# Fitting a nanobody to a Tox-PL-2 domain

How can one binder satisfy charged, polar and oily groups lying side by side? This site, on a Tox-PL-2 domain-containing protein from *Scytonema hofmannii*, combines an aspartate-bearing loop with helical asparagines and hydrophobic side chains. Covering polar groups strips away their water, a cost that new bonds must repay.

Target sequence: MSDIVNSFKPNNNLKCVECAQKIEDYLKEKNIRGERVELNTPRLTPYDDNIYDDSLPQGSDAISENGHHRGIEITVNGERKVFDNHHPDGVPTEQWKNNLVFDSKIRLGAIFIEERYRF

Starting nanobody: QVQLQESGGGLEQAGDSLRLSCAASGLTISDYRMGWFRQAPGKEREFVAYILRSGALTYYTNSVKGRFTISRDNAKNTVYLQMNSLKPEDTAVYYCARVGDKNGAISVSNADYWGQGTQVTVSS

Here is the predicted structure of the unmutated complex.
Amino acid sequence: MSDIVNSFKPNNNLKCVECAQKIEDYLKEKNIRGERVELNTPRLTPYDDNIYDDSLPQGSDAISENGHHRGIEITVNGERKVFDNHHPDGVPTEQWKNNLVFDSKIRLGAIFIEERYRF
Amino acid sequence: QVQLQESGGGLEQAGDSLRLSCAASGLTISDYRMGWFRQAPGKEREFVAYILRSGALTYYTNSVKGRFTISRDNAKNTVYLQMNSLKPEDTAVYYCARVGDKNGAISVSNADYWGQGTQVTVSS
Repeated sequence: MSDIVNSFKPNNNLKCVECAQKIEDYLKEKNIRGERVELNTPRLTPYDDNIYDDSLPQGSDAISENGHHRGIEITVNGERKVFDNHHPDGVPTEQWKNNLVFDSKIRLGAIFIEERYRF
Repeated sequence: QVQLQESGGGLEQAGDSLRLSCAASGLTISDYRMGWFRQAPGKEREFVAYILRSGALTYYTNSVKGRFTISRDNAKNTVYLQMNSLKPEDTAVYYCARVGDKNGAISVSNADYWGQGTQVTVSS
């Protein structure tokens, strides 16, 4: 898991898609069930294409510039965790979503449009 | 045991600058989003400035935008509010607060721990 994620540490949107696909393929090979979680901003303001991960170091750039991000959710020791290109060890799912911010979330209380794909 | 202690308030004249500090103890501010709020006499407490844990984004109420700057020094466990071009309508008690991350929007109701406040008075 962490080796796959670490190969995608440079931050851009294409890398989150590739990372999630490789994690999903690895888990399918190991017969581990999970979900791909896809998040899109509702694009209510001109700045909603930028998504930030508030768990990253001070001064980090946006993790997405097209309003889209995704990760792979599995259950680890009874806890649902998401793995994405910035989190090789996983983050509890609700913490992962709380850490992700975009302009209309902060200004208006908007939420991500969330889609889940079971595998 | 958790404390947020504001300091730096005082009496200023319009056009002056002032820097407020919020020193935290019993909590590590790098784990939290932080904000400054203020309450003028006879008015409700209102949002002033907000900063993410990473510092990647800052937000300001419209009346202070361009004049006030929020910042954080996680090594000193301290949040700052630099207030430039002060106006009499900036007169208030200023509060530092820890802001929860479960609800997205900036609001007084999302602040879950408050400092004691520091008085800022701006005369014309």

All structures and outcomes here are computed predictions, untested by experiment. Numbering runs sequentially along each chain, without an antibody scheme. Mutations are always in the binder, and each design is built from and compared with the working design, the best so far.

## 1. p.Arg33Asn

For the p.Arg33Asn variant, predicted binding deteriorates sharply. Binder Arg33, in CDR1, forms a salt bridge with target Asp54 and a hydrogen bond to the backbone of target Asn98. With asparagine, no reliable complex emerges. This short, neutral side chain probably cannot link the two, so arginine stays.

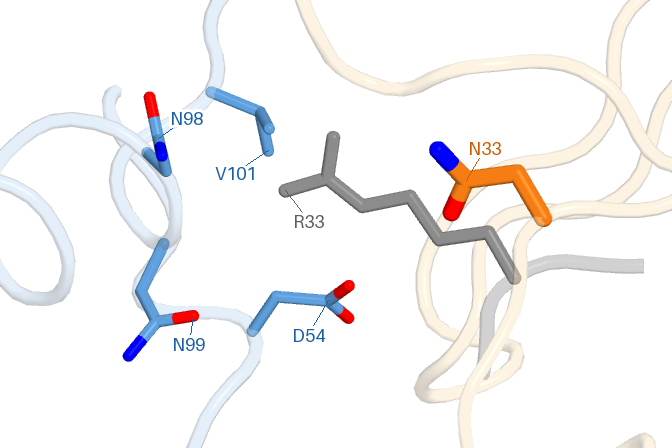
The p.Arg33Asn site with target Asp54, Asn98 and Asn99, showing the old side chain in gray, the new in orange and target residues in blue. Only one of the repeated predictions is pictured each time, with dashes for its possible hydrogen bonds; only those that persist from model to model count as bonds in the text.

## 2. p.Tyr50Thr, p.Ser54Asp, p.Asp101Asn and p.Lys102Pro

This form of the binder is expected to grip the target far less tightly, and is dropped. In the working design, binder Tyr50 rests against target Ile106 and binder Ser54 hydrogen-bonds to target Asp54. In CDR3, Asp101 meets target Asn98, which Lys102 only grazes.

The variant cannot be placed with confidence. Putting one aspartate beside another invites repulsion, and threonine offers less surface than tyrosine, but no single mutation can be blamed.

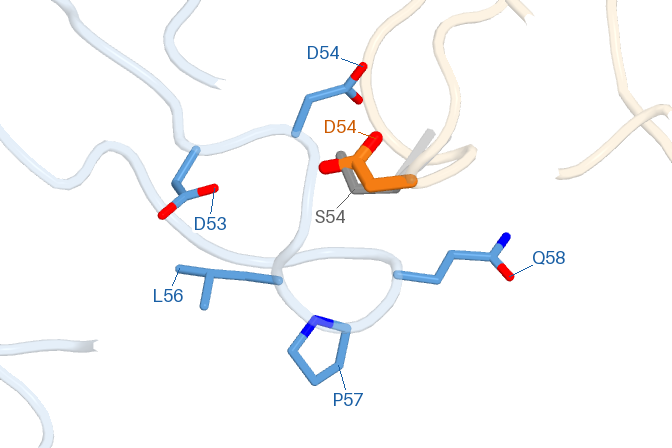
The p.Ser54Asp site with target Asp53, Asp54 and Leu56.

## 3. p.Arg33Leu

In simulations of the complex, the p.Arg33Leu variant binds much less favorably than the working design and is discarded. Again its position on the target is uncertain. Leucine's side chain can supply neither the salt bridge to target Asp54 nor the bond to target Asn98, suggesting that hydrophobic bulk cannot replace them.

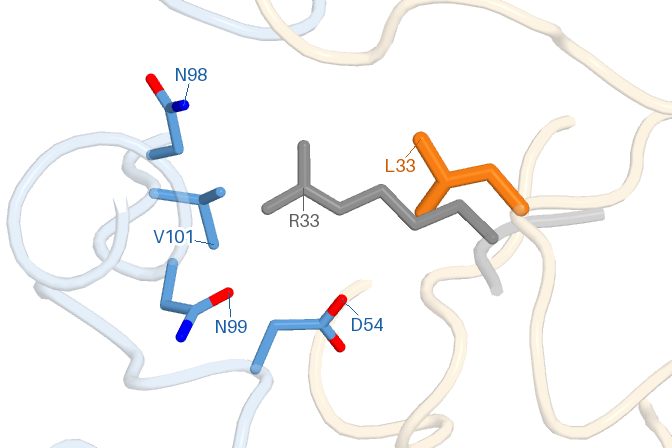
The p.Arg33Leu site with target Asp54, Asn98 and Val101.

## 4. p.Ala56Ile

Under p.Ala56Ile, interaction with the target is predicted to be essentially unaffected. Binder Ala56, in CDR2, lies against target Tyr52. Isoleucine keeps that contact and reaches target Ser60, while binder Asp101 loses its packing against target Asn98. There seems to be room here but little reward for filling it, and alanine remains.

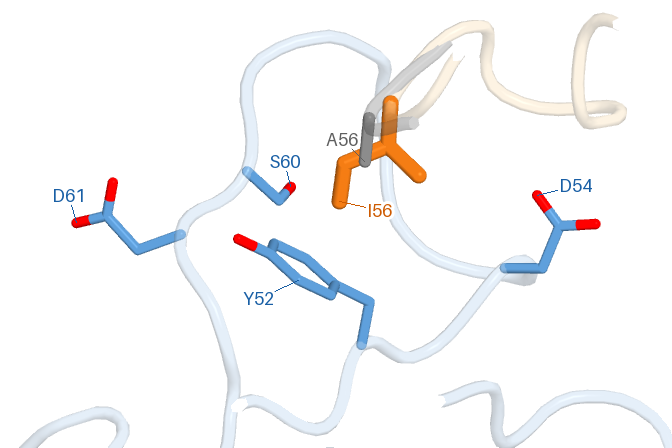
The p.Ala56Ile site with target Tyr52 and Ser60.

## 5. p.Asp101Leu

Against the target, the p.Asp101Leu variant performs worse in the model than the working design. Binder Asp101 sits against target Asn98, whereas leucine only brushes it. In this pose, leucine apparently finds no hydrophobic partner to make up for the loss. The mutation is not kept.

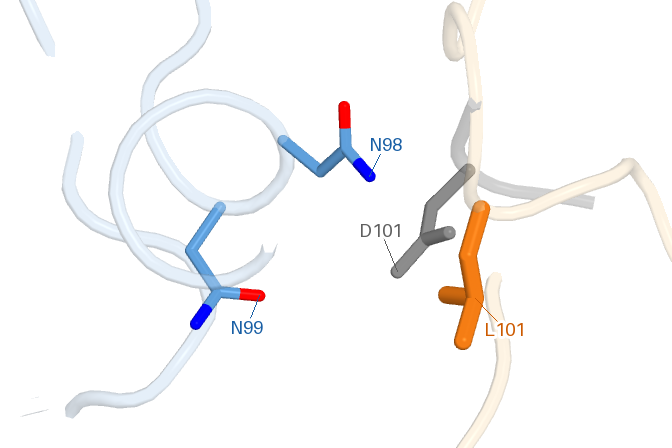
The p.Asp101Leu site with target Asn98 and Asn99.

## 6. p.Tyr50Phe, p.Ser54Asn, p.Ala105Pro and p.Asn110Thr

For this variant, predicted binding improves, and it becomes the working design. Binder Phe50 keeps the contact with target Ile106. Binder Asn54 trades serine's side-chain bond to target Asp54 for bonds to the backbones of target Asp53 and Leu56, while retaining its own backbone bond to Asp54.

Binder Pro105, lacking an amide hydrogen, gives up alanine's backbone bond to target Lys105 and leans on target Leu108. Binder position 110 makes no lasting contact before or after, and binder Tyr59 newly meets target Asp103. The credit belongs to the set as a whole.

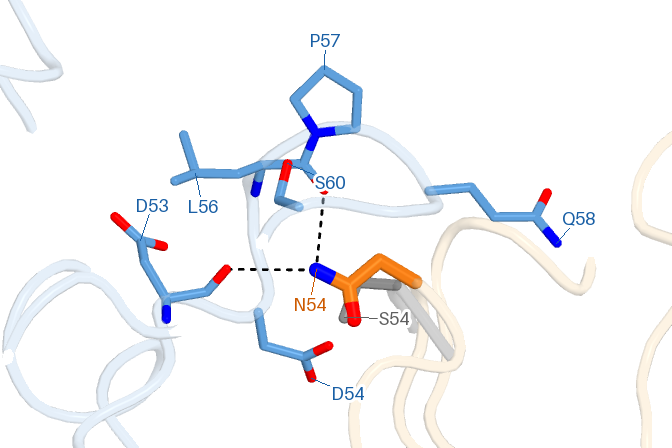
The p.Ser54Asn site with target Asp53, Asp54 and Leu56.

## 7. p.Ile29Leu and p.Ser109Ala

This form of the binder is expected to grip the target more tightly, so both mutations carry forward. Neither position, in CDR1 and CDR3 respectively, touches the target consistently before or after. Contacts do not explain the gain, though an effect on loop shape is possible.

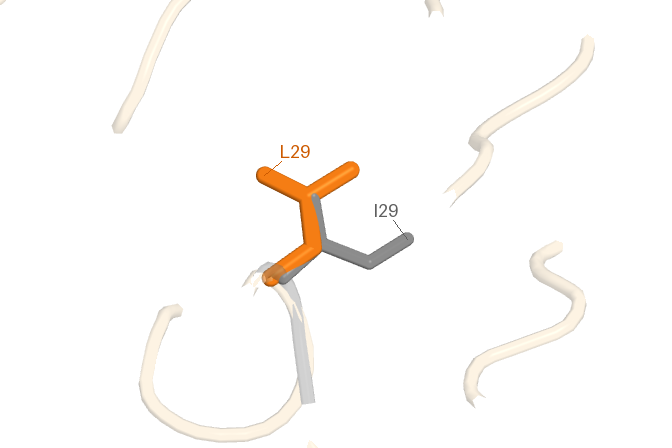
The p.Ile29Leu site, with no target residue near enough to draw.

## 8. p.Arg53Asn

In simulations, the p.Arg53Asn variant binds far less favorably than the working design. Binder Arg53, in CDR2, makes a salt bridge and a backbone hydrogen bond with target Asp54, and also bonds to target Asn99. Asparagine merely lies against Asp54, and neighboring binder Asn54 loses its backbone bond too. Arginine's charge and reach probably secure this stretch of loop, and it is retained.

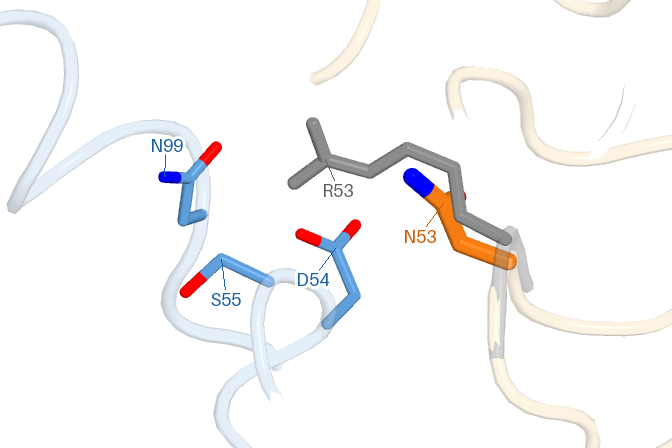
The p.Arg53Asn site with target Asp54, Ser55 and Asn99.

## 9. p.Asp101Leu

Under p.Asp101Leu, interaction with the target is now predicted to be favored, and the mutation joins the working design. By this stage binder Asp101 hardly reaches target Asn98, and leucine instead settles against target Ile106. Binder Pro105 gains contact with target Gly109, although binder Asn54 loses its bonds to target Asp53 and Asp54.

The same mutation fared worse in design 5. The intervening changes plausibly leave aspartate with little to lose and put a hydrophobic partner within leucine's reach. A mutation's value depends on its surroundings.

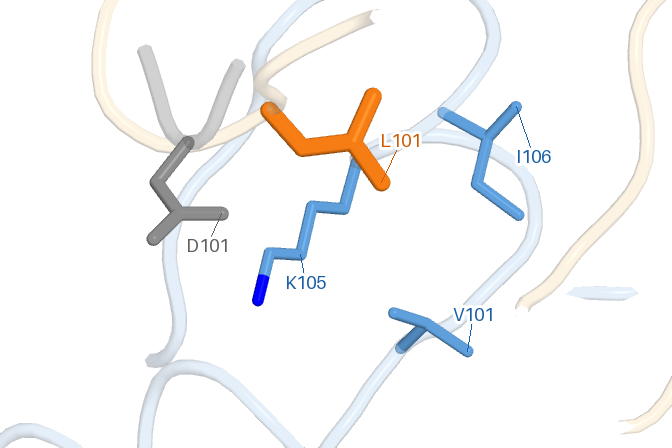
The p.Asp101Leu site with target Val101, Lys105 and Ile106, the old binder laid onto the new pose.

## 10. p.Gly100Asp

Against the target, the p.Gly100Asp variant performs better in the model and becomes the working design. Neither glycine nor aspartate at this CDR3 position holds a steady target contact, so the interface offers no explanation. Replacing glycine may restrict the loop's flexibility.

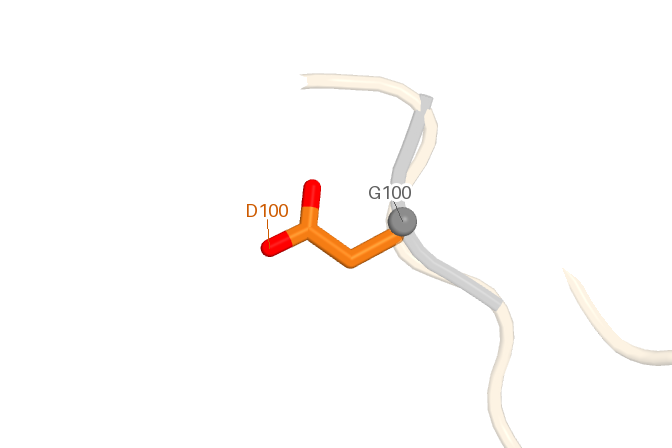
The p.Gly100Asp site, with no target residue within drawing range.

## 11. p.Arg33Lys, p.Arg53Lys, p.Leu57Tyr and p.Tyr59Trp

For this variant, predicted binding deteriorates, and the set is dropped. Binder Lys33 preserves the salt bridge to target Asp54 but loses the hydrogen bonds to target Asn98. Binder Lys53 loses both its salt bridge and the bond to target Asn99.

Binder Tyr57 keeps leucine's contact with target Tyr52, adding target Ile106 and a hydrogen bond to target Asp103. Binder Trp59 gives up tyrosine's contacts with those last two, keeps target Arg107 and gains target Tyr47. Lysine may be unable to reproduce arginine's branching network of bonds, but the four effects cannot be separated.

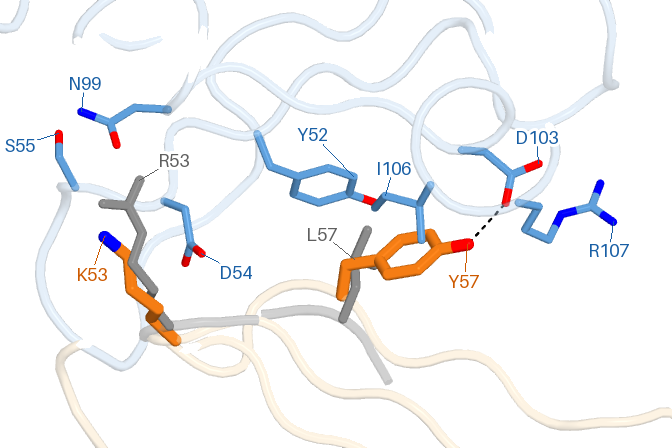
The p.Arg53Lys and p.Leu57Tyr sites with target Tyr52, Asp54, Asn99 and Asp103.

## 12. p.Asn54Leu

The p.Asn54Leu form is expected to grip the target much less tightly and is set aside. Binder Asn54 nestles against target Asp54 and bonds to the backbone of target Leu56. Leucine is similar in size but only skims the loop. Binder Arg33 also loses a bond to target Asn98, and binder Ala56 leaves target Tyr52. The exposed target backbone seems to need a polar partner.

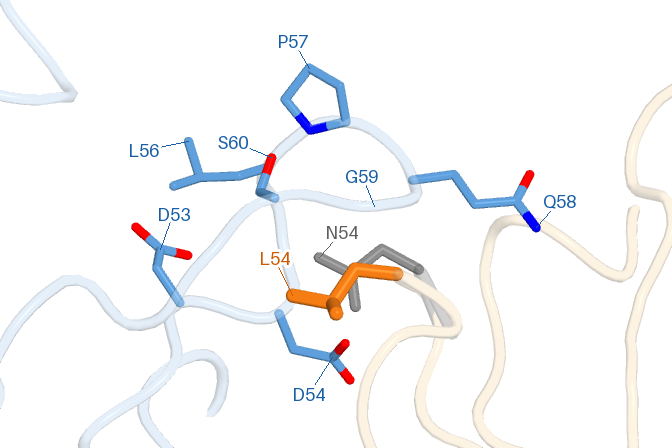
The p.Asn54Leu site with target Asp54 and the loop from Leu56 to Ser60.

## 13. p.Arg33Tyr

In simulations, the p.Arg33Tyr variant binds far less favorably than the working design, which stands. Tyrosine touches and hydrogen-bonds to target Asp54, but the salt bridge and the bonds to target Asn98 disappear. Binder Arg53 also loses its backbone bond to Asp54. A neutral donor appears to be a poor substitute for arginine.

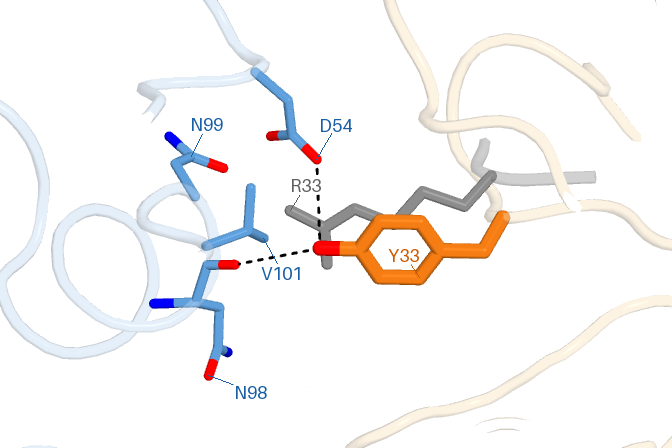
The p.Arg33Tyr site with target Asp54 and Asn98.

## 14. p.Leu52Met

Under p.Leu52Met, interaction with the target is predicted to be disfavored, so leucine stays. Both side chains at this CDR2 position contact target Asp54 and Val101. With methionine, binder Asn54 regains a backbone bond to Asp54, but binder Arg33 loses a bond to target Asn98 and approaches the like charge of target Lys105. Branched leucine may hold its neighbors in better alignment.

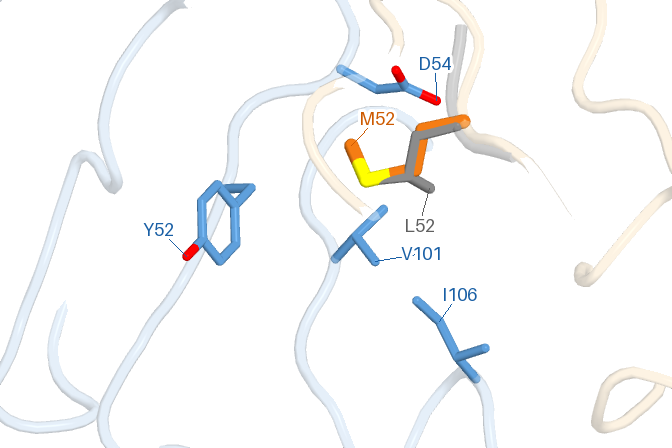
The p.Leu52Met site with target Asp54 and Val101.

## 15. p.Leu57Asn

Against the target, the p.Leu57Asn variant performs far worse in the model and is discarded. Binder Leu57, in CDR2, lies against target Tyr52, whereas asparagine yields no dependable binding arrangement. A small polar amide is probably poor cover for that aromatic ring.

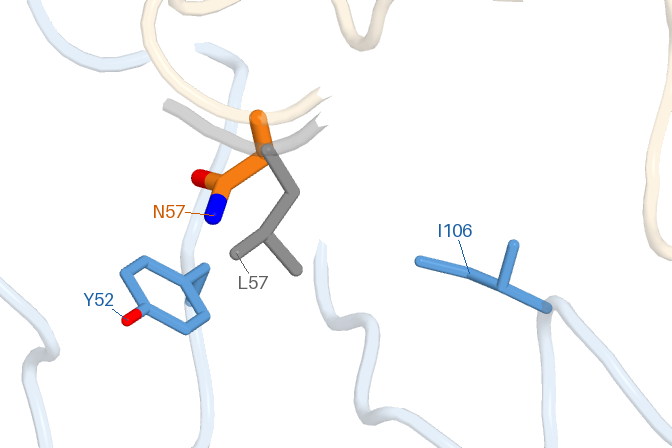
The p.Leu57Asn site with target Tyr52 and Ile106, the variant laid onto the earlier design's pose.

## 16. p.Arg33Tyr, p.Asn54Gly, p.Ala56Tyr and p.Leu101Phe

For this variant, predicted binding deteriorates sharply, leaving the working design unchanged. Binder Tyr33 again replaces the salt bridge to target Asp54 with a hydrogen bond and loses target Asn98. Binder Gly54 loses the bond to target Leu56, and binder Leu52 parts from target Asp54. Binder Tyr56 shifts from target Tyr52 to Gly59 and Ser60, while binder Phe101 stays against target Ile106.

Design 13 suggests that p.Arg33Tyr could suffice for the loss, so the other three cannot be judged individually.

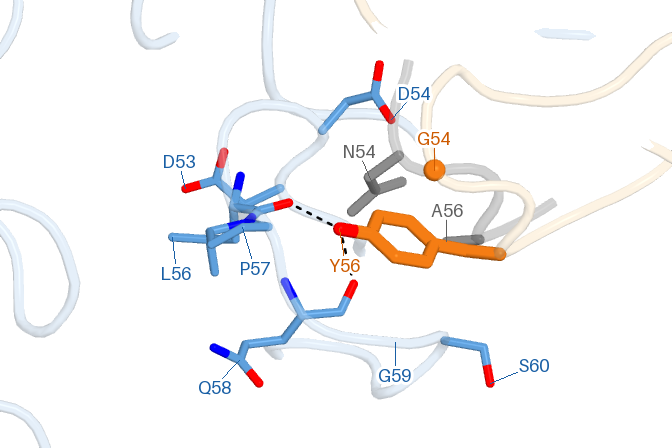
The p.Ala56Tyr and p.Asn54Gly sites with target Asp54, Leu56, Gly59 and Ser60.

## What this target wants

The best overall is design 10, which has a confidently modelled interface and is predicted to bind far better than the start. It carries p.Ile29Leu, p.Tyr50Phe, p.Ser54Asn, p.Gly100Asp, p.Asp101Leu, p.Ala105Pro, p.Ser109Ala and p.Asn110Thr.

Final sequence: QVQLQESGGGLEQAGDSLRLSCAASGLTLSDYRMGWFRQAPGKEREFVAFILRNGALTYYTNSVKGRFTISRDNAKNTVYLQMNSLKPEDTAVYYCARVDLKNGPISVATADYWGQGTQVTVSS

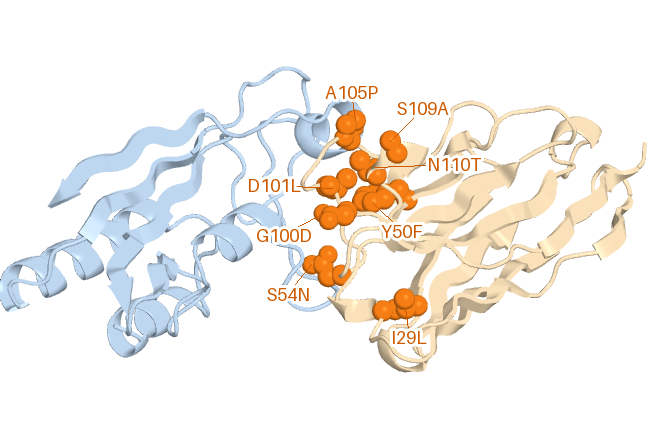
The whole final complex, with the target in pale blue, the binder in pale orange and side chains that differ from the start as orange spheres.

The predictions favor arginines at binder positions 33 and 53, both pairing with target Asp54 while reaching target Asn98 and Asn99 respectively. Beside them, binder position 54 suits a neutral hydrogen-bonding side chain, and position 52 prefers leucine to methionine.

Around this polar center, they favor hydrophobic cover. Binder Leu57 and Ala56 meet target Tyr52, while binder Phe50, Tyr59, Ile106 and, in the later background, Leu101 gather around target Ile106. Binder Tyr59 also bonds to target Asp103, and binder Pro105 rests along target Arg107 to Gly109.

They argue against neutral replacements for either arginine, leucine at binder position 54 and asparagine at 57. Extra contacts alone, as with isoleucine at binder position 56, need not bring a predicted gain.